# Fitting a minibinder to a Delftia Mrr domain protein

This site poses a problem of mixed chemistry: a helix with exposed nonpolar side chains lies among charged residues and loop backbone. A binder has to cover the greasy surface while compensating any polar groups it strips of water. The target is a type IV restriction endonuclease Mrr domain-containing protein from Delftia, and the binder has 94 residues.

Target sequence: MDERSADRFATSLVALSLIRAGFEVRESVRFGSNVIDILANRLEDDGSETIFGVECKWVRLLNNLHRENYFAQASALTLNSFPIEVAVVIGDGAQIRVTPALQKHMVFDASEITVEPL

Starting binder: MKLTAKEAIDELERLVNSPDFDPDDLAFVAKDFNDALRFEIENSKSSKKDKEEVEYLLRLILFAVEFARESDEGEEYYRSLIKILLEDYRKVLA

In silico complex, binder last:
Amino acid sequence: MDERSADRFATSLVALSLIRAGFEVRESVRFGSNVIDILANRLEDDGSETIFGVECKWVRLLNNLHRENYFAQASALTLNSFPIEVAVVIGDGAQIRVTPALQKHMVFDASEITVEPL
Amino acid sequence: MKLTAKEAIDELERLVNSPDFDPDDLAFVAKDFNDALRFEIENSKSSKKDKEEVEYLLRLILFAVEFARESDEGEEYYRSLIKILLEDYRKVLA
């Protein structure tokens, strides 16, 4: 499995989870000189809008250096308009690690997939 | 000869549930499934949201089939994932 295919698998898995949670999802959204893997938005019952970006990564194994780099990436990419979250799909895809704010939006998963904080 | 969407789903389900699960046979059928499903989606009267869900389900099935071929360690995980995705496909597009 090449790295680009694994990242596209990761993006698709996260996008499906967000669609099932009621989000509208767009892939490969350009903003300035950056491209974000997913832009998600949902109109809440109280009339407010939840909007965030997601950077999706695949790794064979998650280590502490990866975690530090992914938190730094999320912080560096945060736009004035919406936060940027990170989702990391590990190995065969049975485990997904996410920035804390994203976890609450991905509580629902497929029966064989667990979502935990980075 | 290419399969209809129904024939492809039926055959994928048969193969994934077979005791002698063979990812190569699954990959061969999944090519026809992809073509047939794309035609069905393009001509479907399903809602935009249902079409988007089905498109992601198809994409995930295709990735999972290829990963099952390429990764001996993950074969049973991808088999289980494909079963779930096919069940969901039937529910959304039925």

All structures and binding effects here are computed, with none measured in a laboratory. Each trial mutates the parent, meaning the best design so far, and only improvements are carried forward.

## Trial 1: Leu81 to Ala

Swap Leu81 to Ala and the predicted binding ends up far weaker. Leu81, on the binder's fourth helix, rests against target Phe9, while the variant cannot be placed reliably on the target. Leucine's bulk may support the interface, the binder's fold, or both.

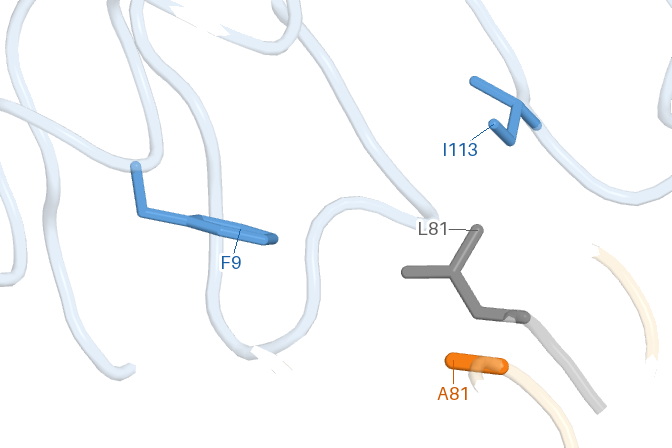
Leu81 to Ala, with the old side chain gray, the new one orange, and target Phe9 and Ile113 blue. Throughout, dashed lines are the polar contacts of just the one model drawn; only those that persist from model to model count as bonds in the text.

## Trial 2: Lys48 to Arg

Modeling suggests that changing Lys48 to Arg gains affinity, making this the parent. Neither side chain, on the third helix, keeps a steady target contact. Binder Glu52 now approaches the similarly charged target Glu24, so the contacts do not explain the gain.

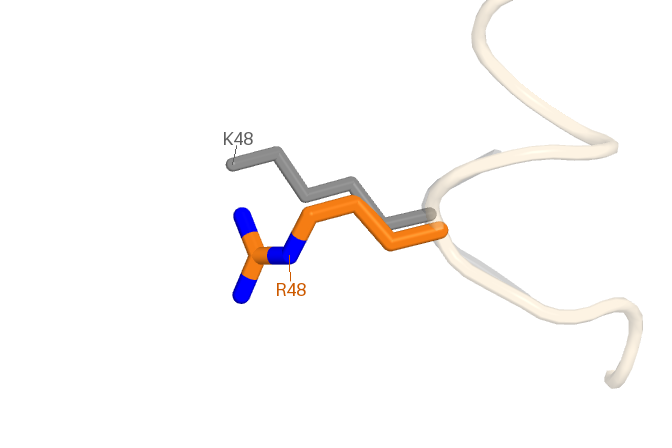
Lys48 to Arg, with no target residue near enough to draw.

## Trial 3: Glu73 to Ser and Leu85 to Phe

With Glu73 to Ser and Leu85 to Phe, predicted binding improves, and both are kept. Loop position 73 makes no lasting contact either way. Leu85 grazes target Leu16, and Phe85 also brushes target Leu13. Binder Ser80 gains a hydrogen bond to target Glu112, and binder Leu81 shifts from target Phe9 to Ile113. The fourth helix may settle differently, though neither mutation can be credited alone.

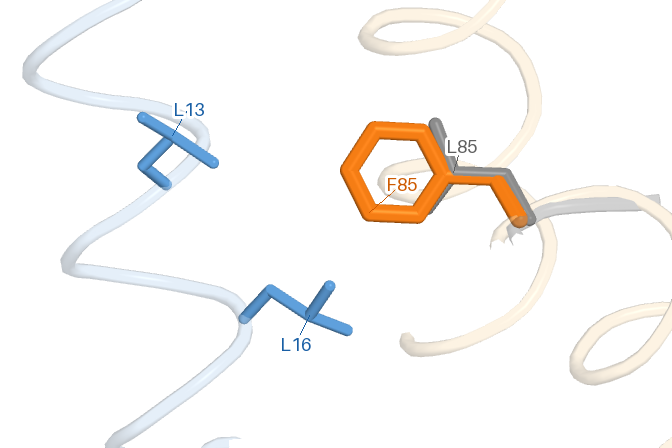
Leu85 to Phe beside target Leu13 and Leu16.

## Trial 4: Phe67 to Gly

With Phe67 to Gly, the binder's modeled hold loosens greatly. The ring, on the third helix, covers target Met1, Ser5 and Phe9. Glycine loses all of this and may also destabilize the helix.

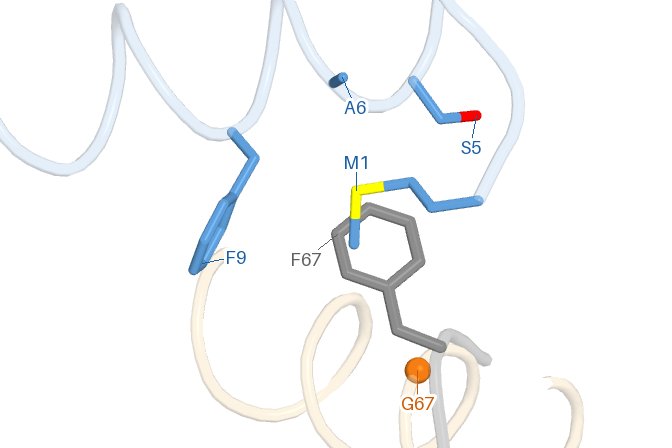
Phe67 to Gly beside target Met1, Ser5, Ala6 and Phe9.

## Trial 5: Tyr77 to Arg

Swap Tyr77 to Arg and a weaker binder is predicted. Tyrosine lies against target Asp92, Ala94 and Glu112, hydrogen bonding to the Ala94 backbone. Arginine forms a salt bridge with Asp92 instead, while binder Tyr78 and Ser80 lose hydrogen bonds. The charge pair apparently cannot replace that network.

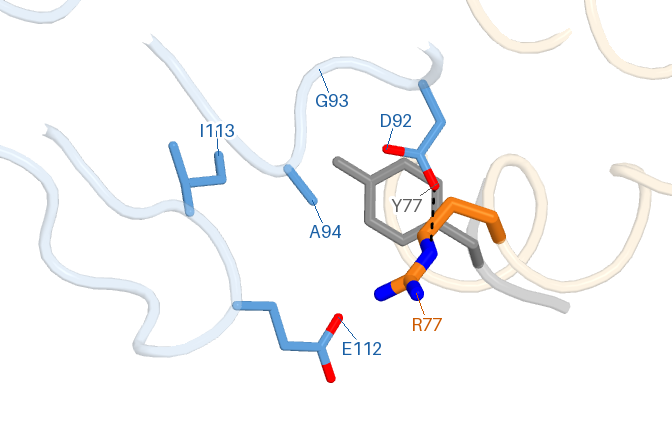
Tyr77 to Arg beside target Asp92, Gly93, Ala94 and Glu112.

## Trial 6: Arg59 to Met and Phe67 to Met

Modeling suggests that Arg59 to Met with Phe67 to Met costs much affinity. Arg59, on the third helix, hydrogen bonds to target Ser12 and pairs with Glu27, whereas Met59 only skims target Arg8 and Ser12. Met67 keeps target Met1 but loses Ser5 and Phe9. Either loss could matter.

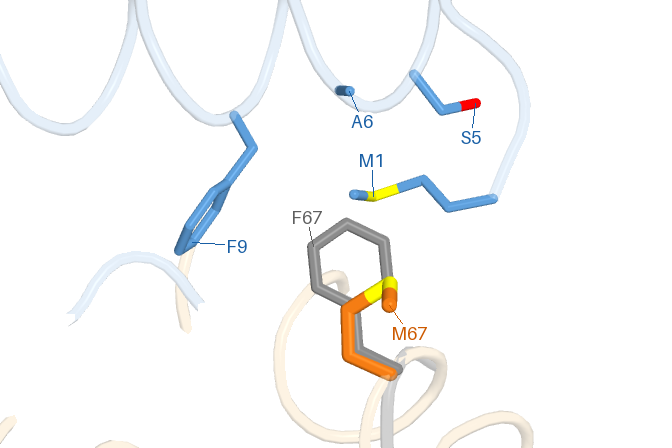
Phe67 to Met beside target Met1, Ser5, Ala6 and Phe9.

## Trial 7: Arg59 to Lys and Phe63 to Asp

With Arg59 to Lys and Phe63 to Asp, computed binding weakens. Lysine preserves the salt bridge to target Glu27 but drops the Ser12 hydrogen bond. Phe63 covers target Ser5, Arg8 and Phe9, while Asp63 pairs with Arg8 and still touches Phe9. Placing charge against that ring may be costly.

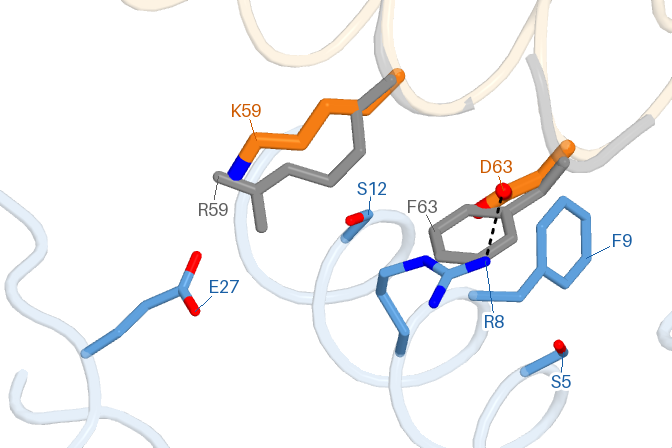
Phe63 to Asp and Arg59 to Lys beside target Arg8, Phe9, Ser12 and Glu27.

## Trial 8: Tyr56 to Met and Tyr78 to Trp

With Tyr56 to Met and Tyr78 to Trp, the predicted hold loosens sharply. Tyr56, on the third helix, spans target Ser12, Ala15, Leu16 and Ile19 and hydrogen bonds to Glu27. Methionine loses the last two. Trp78 trades tyrosine's hydrogen bond to the target Asp92 backbone for contact with Met1 and Phe9. Both mutations sacrifice a polar anchor, which may explain the drop.

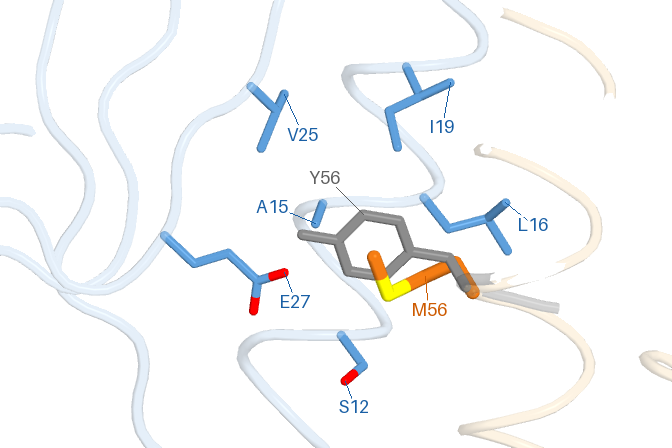
Tyr56 to Met beside target Ser12, Ala15, Leu16, Ile19 and Glu27.

## Trial 9: Arg59 to Glu and Phe85 to Leu

Swap Arg59 to Glu and Phe85 to Leu, and modeled binding ends up weaker. Glu59 pairs with target Arg8, removing a repulsion but abandoning Ser12 and Glu27. Leu85 loses the ring's light contacts, and binder Leu81 returns from target Ile113 to Phe9. These effects cannot be separated here.

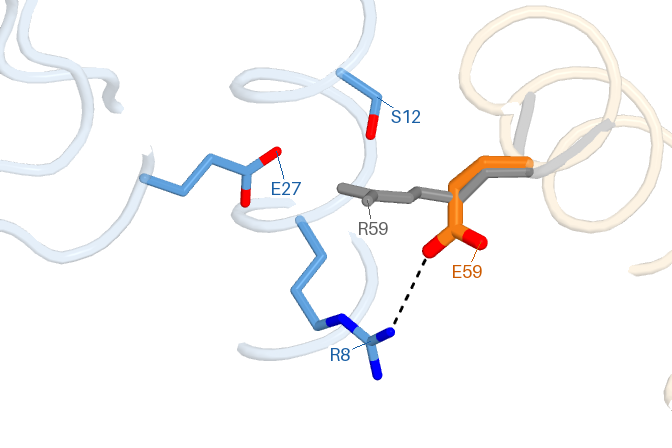
Arg59 to Glu beside target Arg8, Ser12 and Glu27.

## Trial 10: Phe63 to Leu and Leu81 to Phe

Modeling suggests that Phe63 to Leu with Leu81 to Phe loses affinity. Leu63 retains target Ser5, Arg8 and Phe9. Phe81 keeps target Ile113 and adds Gly93, but binder Tyr78 loses its hydrogen bond to target Asp92. The larger ring may crowd this loop.

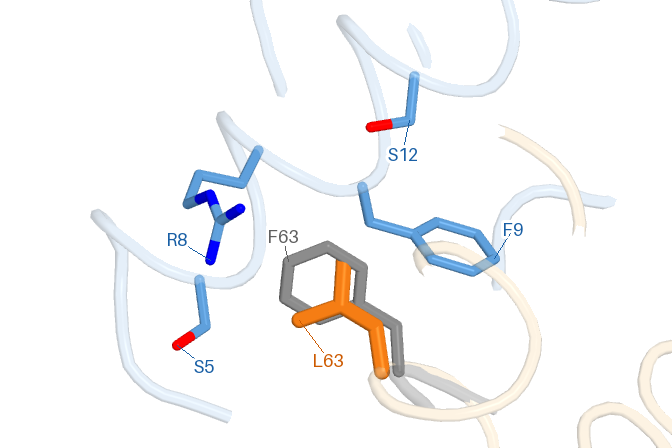
Phe63 to Leu beside target Ser5, Arg8, Phe9 and Ser12.

## Trial 11: Tyr56 to Glu and Ile84 to Leu

With Tyr56 to Glu and Ile84 to Leu, predicted binding weakens greatly. Glu56 packs only against target Ala15 and Leu16, and puts negative charge near Glu27, tyrosine's hydrogen-bond partner. Leu84 keeps target Ala110 but loses Glu112. Repulsion and reduced packing plausibly both contribute.

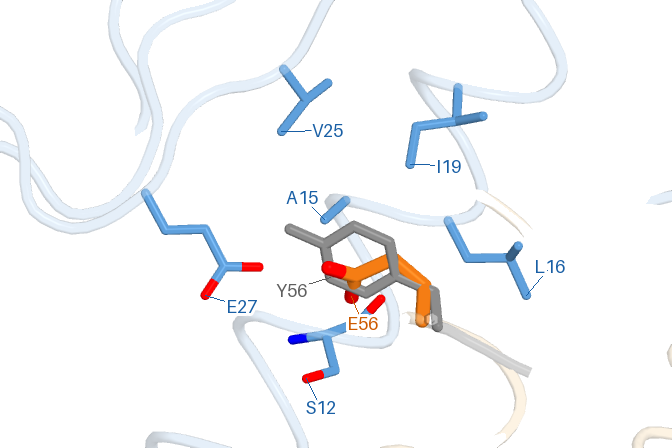
Tyr56 to Glu beside target Ala15, Leu16, Ile19 and Glu27.

## Trial 12: Lys49 to Asp and Phe85 to Glu

With Lys49 to Asp and Phe85 to Glu, the computed hold loosens severely. No dependable arrangement of the complex emerges, so explanations are tentative. Aspartate cannot donate lysine's hydrogen bond to the target Phe23 backbone, and Glu85 would bring charge toward target Leu13 and Leu16.

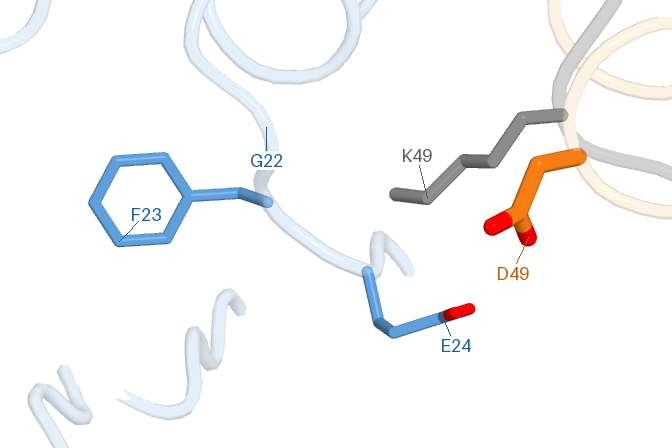
Lys49 to Asp, overlaid on the parent's pose, beside target Gly22, Phe23 and Glu24.

## Trial 13: Phe63 to Leu and Glu76 to Ala

Swap Phe63 to Leu and Glu76 to Ala, and a stronger binder is predicted, which becomes the parent. Leu63 keeps target Arg8 and Phe9 but loses Ser5, and binder Arg59 now leans on Arg8. Position 76 has no stable contact before or after, though alanine may favor the fourth helix. Trial 10 shares Leu63 and the same parent, so the difference lies with the accompanying mutations.

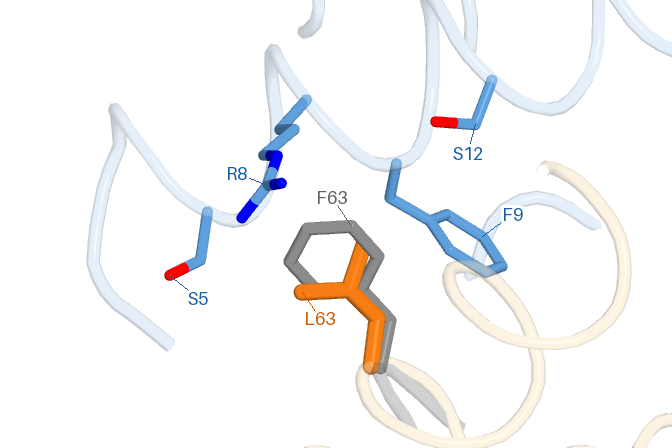
Phe63 to Leu beside target Ser5, Arg8, Phe9 and Ser12.

## Trial 14: Glu53 to Met and Phe67 to Gly

Modeling suggests that Glu53 to Met with Phe67 to Gly lowers affinity. Glu53 touches target Leu16 and pairs with Arg20. Methionine exchanges that salt bridge for packing across Leu16, Ile19 and Arg20. Gly67 scarcely reaches target Met1 and, given trial 4, is the likelier cause.

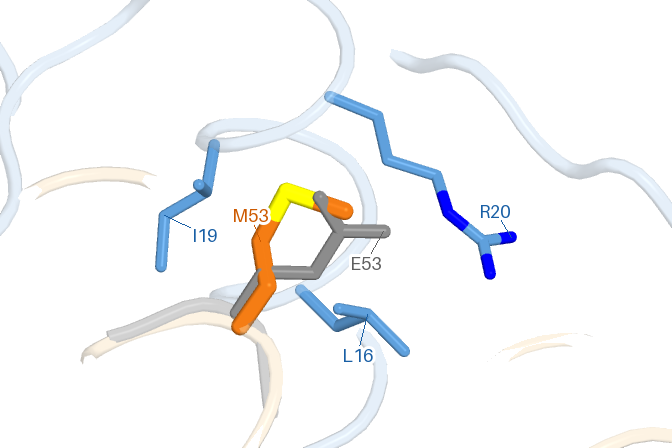
Glu53 to Met beside target Leu16, Ile19 and Arg20.

## Trial 15: Glu53 to Met and Gly74 to Tyr

With Glu53 to Met and Gly74 to Tyr, modeled binding weakens. Met53 again replaces a salt bridge with packing. Tyr74, on the fourth helix, meets target Asp92 where glycine has no steady contact, while binder Leu60 loses target Leu16. This pair alone cannot show which mutation is responsible.

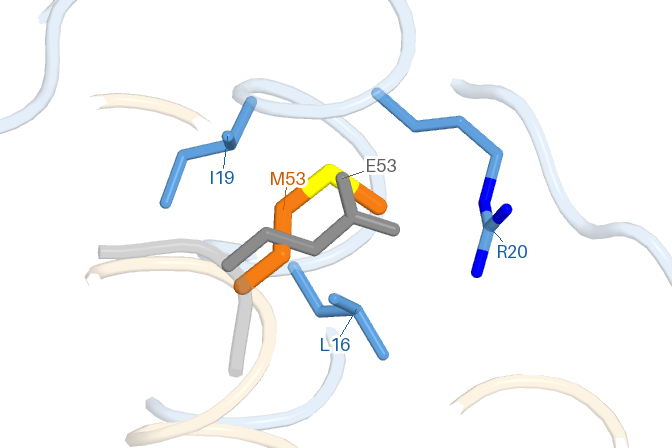
Glu53 to Met beside target Leu16, Ile19 and Arg20.

## Trial 16: Leu57 to Ala and Glu87 to Arg

With Leu57 to Ala and Glu87 to Arg, the predicted hold loosens greatly. Alanine barely reaches target Leu16, which leucine presses against. Unlike Glu87, Arg87 engages the target, pairing with Asp109 but approaching positive Arg20. Lost packing and repulsion may outweigh the new bridge.

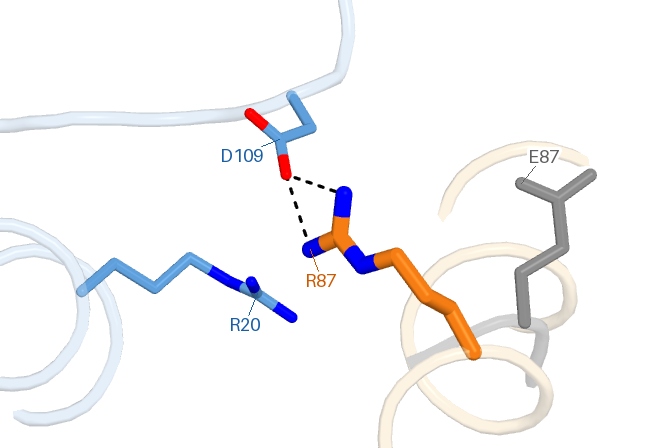
Glu87 to Arg, with the parent overlaid on the new pose, beside target Arg20 and Asp109.

## Trial 17: Gly74 to Tyr

Swap Gly74 to Tyr alone and computed binding ends up far weaker. The ring adds contact with target Asp92, but binder Tyr77 loses its hydrogen bond to the target Gly93 backbone, suggesting crowding. The milder loss in trial 15 hints that Met53 partly compensates there.

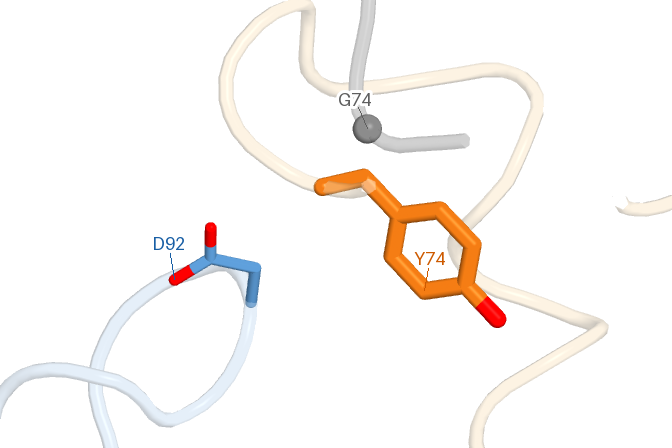
Gly74 to Tyr beside target Asp92.

## Trial 18: Glu53 to Leu and Phe67 to Ile

Modeling suggests that Glu53 to Leu with Phe67 to Ile costs much affinity. Leu53 touches target Ile19 but loses Leu16 and the Arg20 salt bridge. Ile67 keeps target Met1 and Phe9 but loses Ser5, and binder Glu70 releases the Met1 backbone. Branched isoleucine may substitute poorly for the ring, though its effect is not isolated.

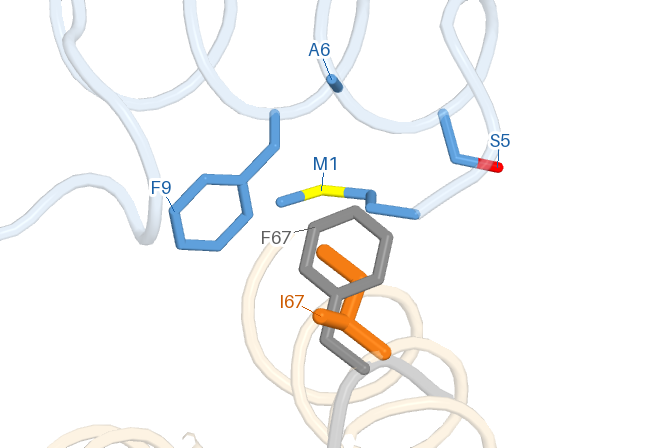
Phe67 to Ile beside target Met1, Ser5, Ala6 and Phe9.

## What this target wants

The best design comes from trial 13 and is predicted to bind far better than the start. It carries Lys48 to Arg, Phe63 to Leu, Glu73 to Ser, Glu76 to Ala and Leu85 to Phe. In its confidently modeled interface, Arg48 forms a salt bridge with target Glu24.

Final binder: MKLTAKEAIDELERLVNSPDFDPDDLAFVAKDFNDALRFEIENSKSSRKDKEEVEYLLRLILLAVEFARESDSGEAYYRSLIKIFLEDYRKVLA

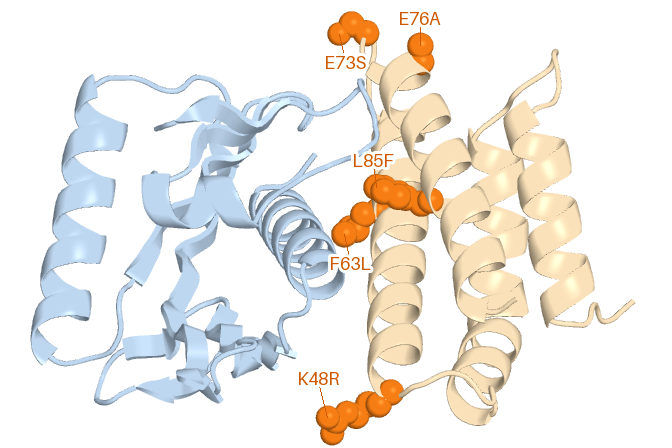
The final complex, with the target pale blue, the binder pale orange and mutated side chains as orange spheres.

The predictions favor a nonpolar stripe on the binder's third helix, with Leu57, Leu60, Leu63 and aromatic Phe67 covering the target from Leu16 to Met1. Beside it, they favor Tyr56 and Arg59, which combine packing with polar bonds to target Glu27. Binder Glu53 and Asp88 pair with target Arg20, although no trial isolates those bridges.

On the fourth helix, they favor Tyr77 and Tyr78 bonding to the target backbone from Asp92 to Ala94, a medium-sized leucine at 81 and glycine at 74. They argue against bulk at 74, against trimming Phe67 or Leu81 and, less certainly, against acids at 49, 56, 59, 63 or 85. A new salt bridge does not appear to repay the loss of existing packing and hydrogen bonds.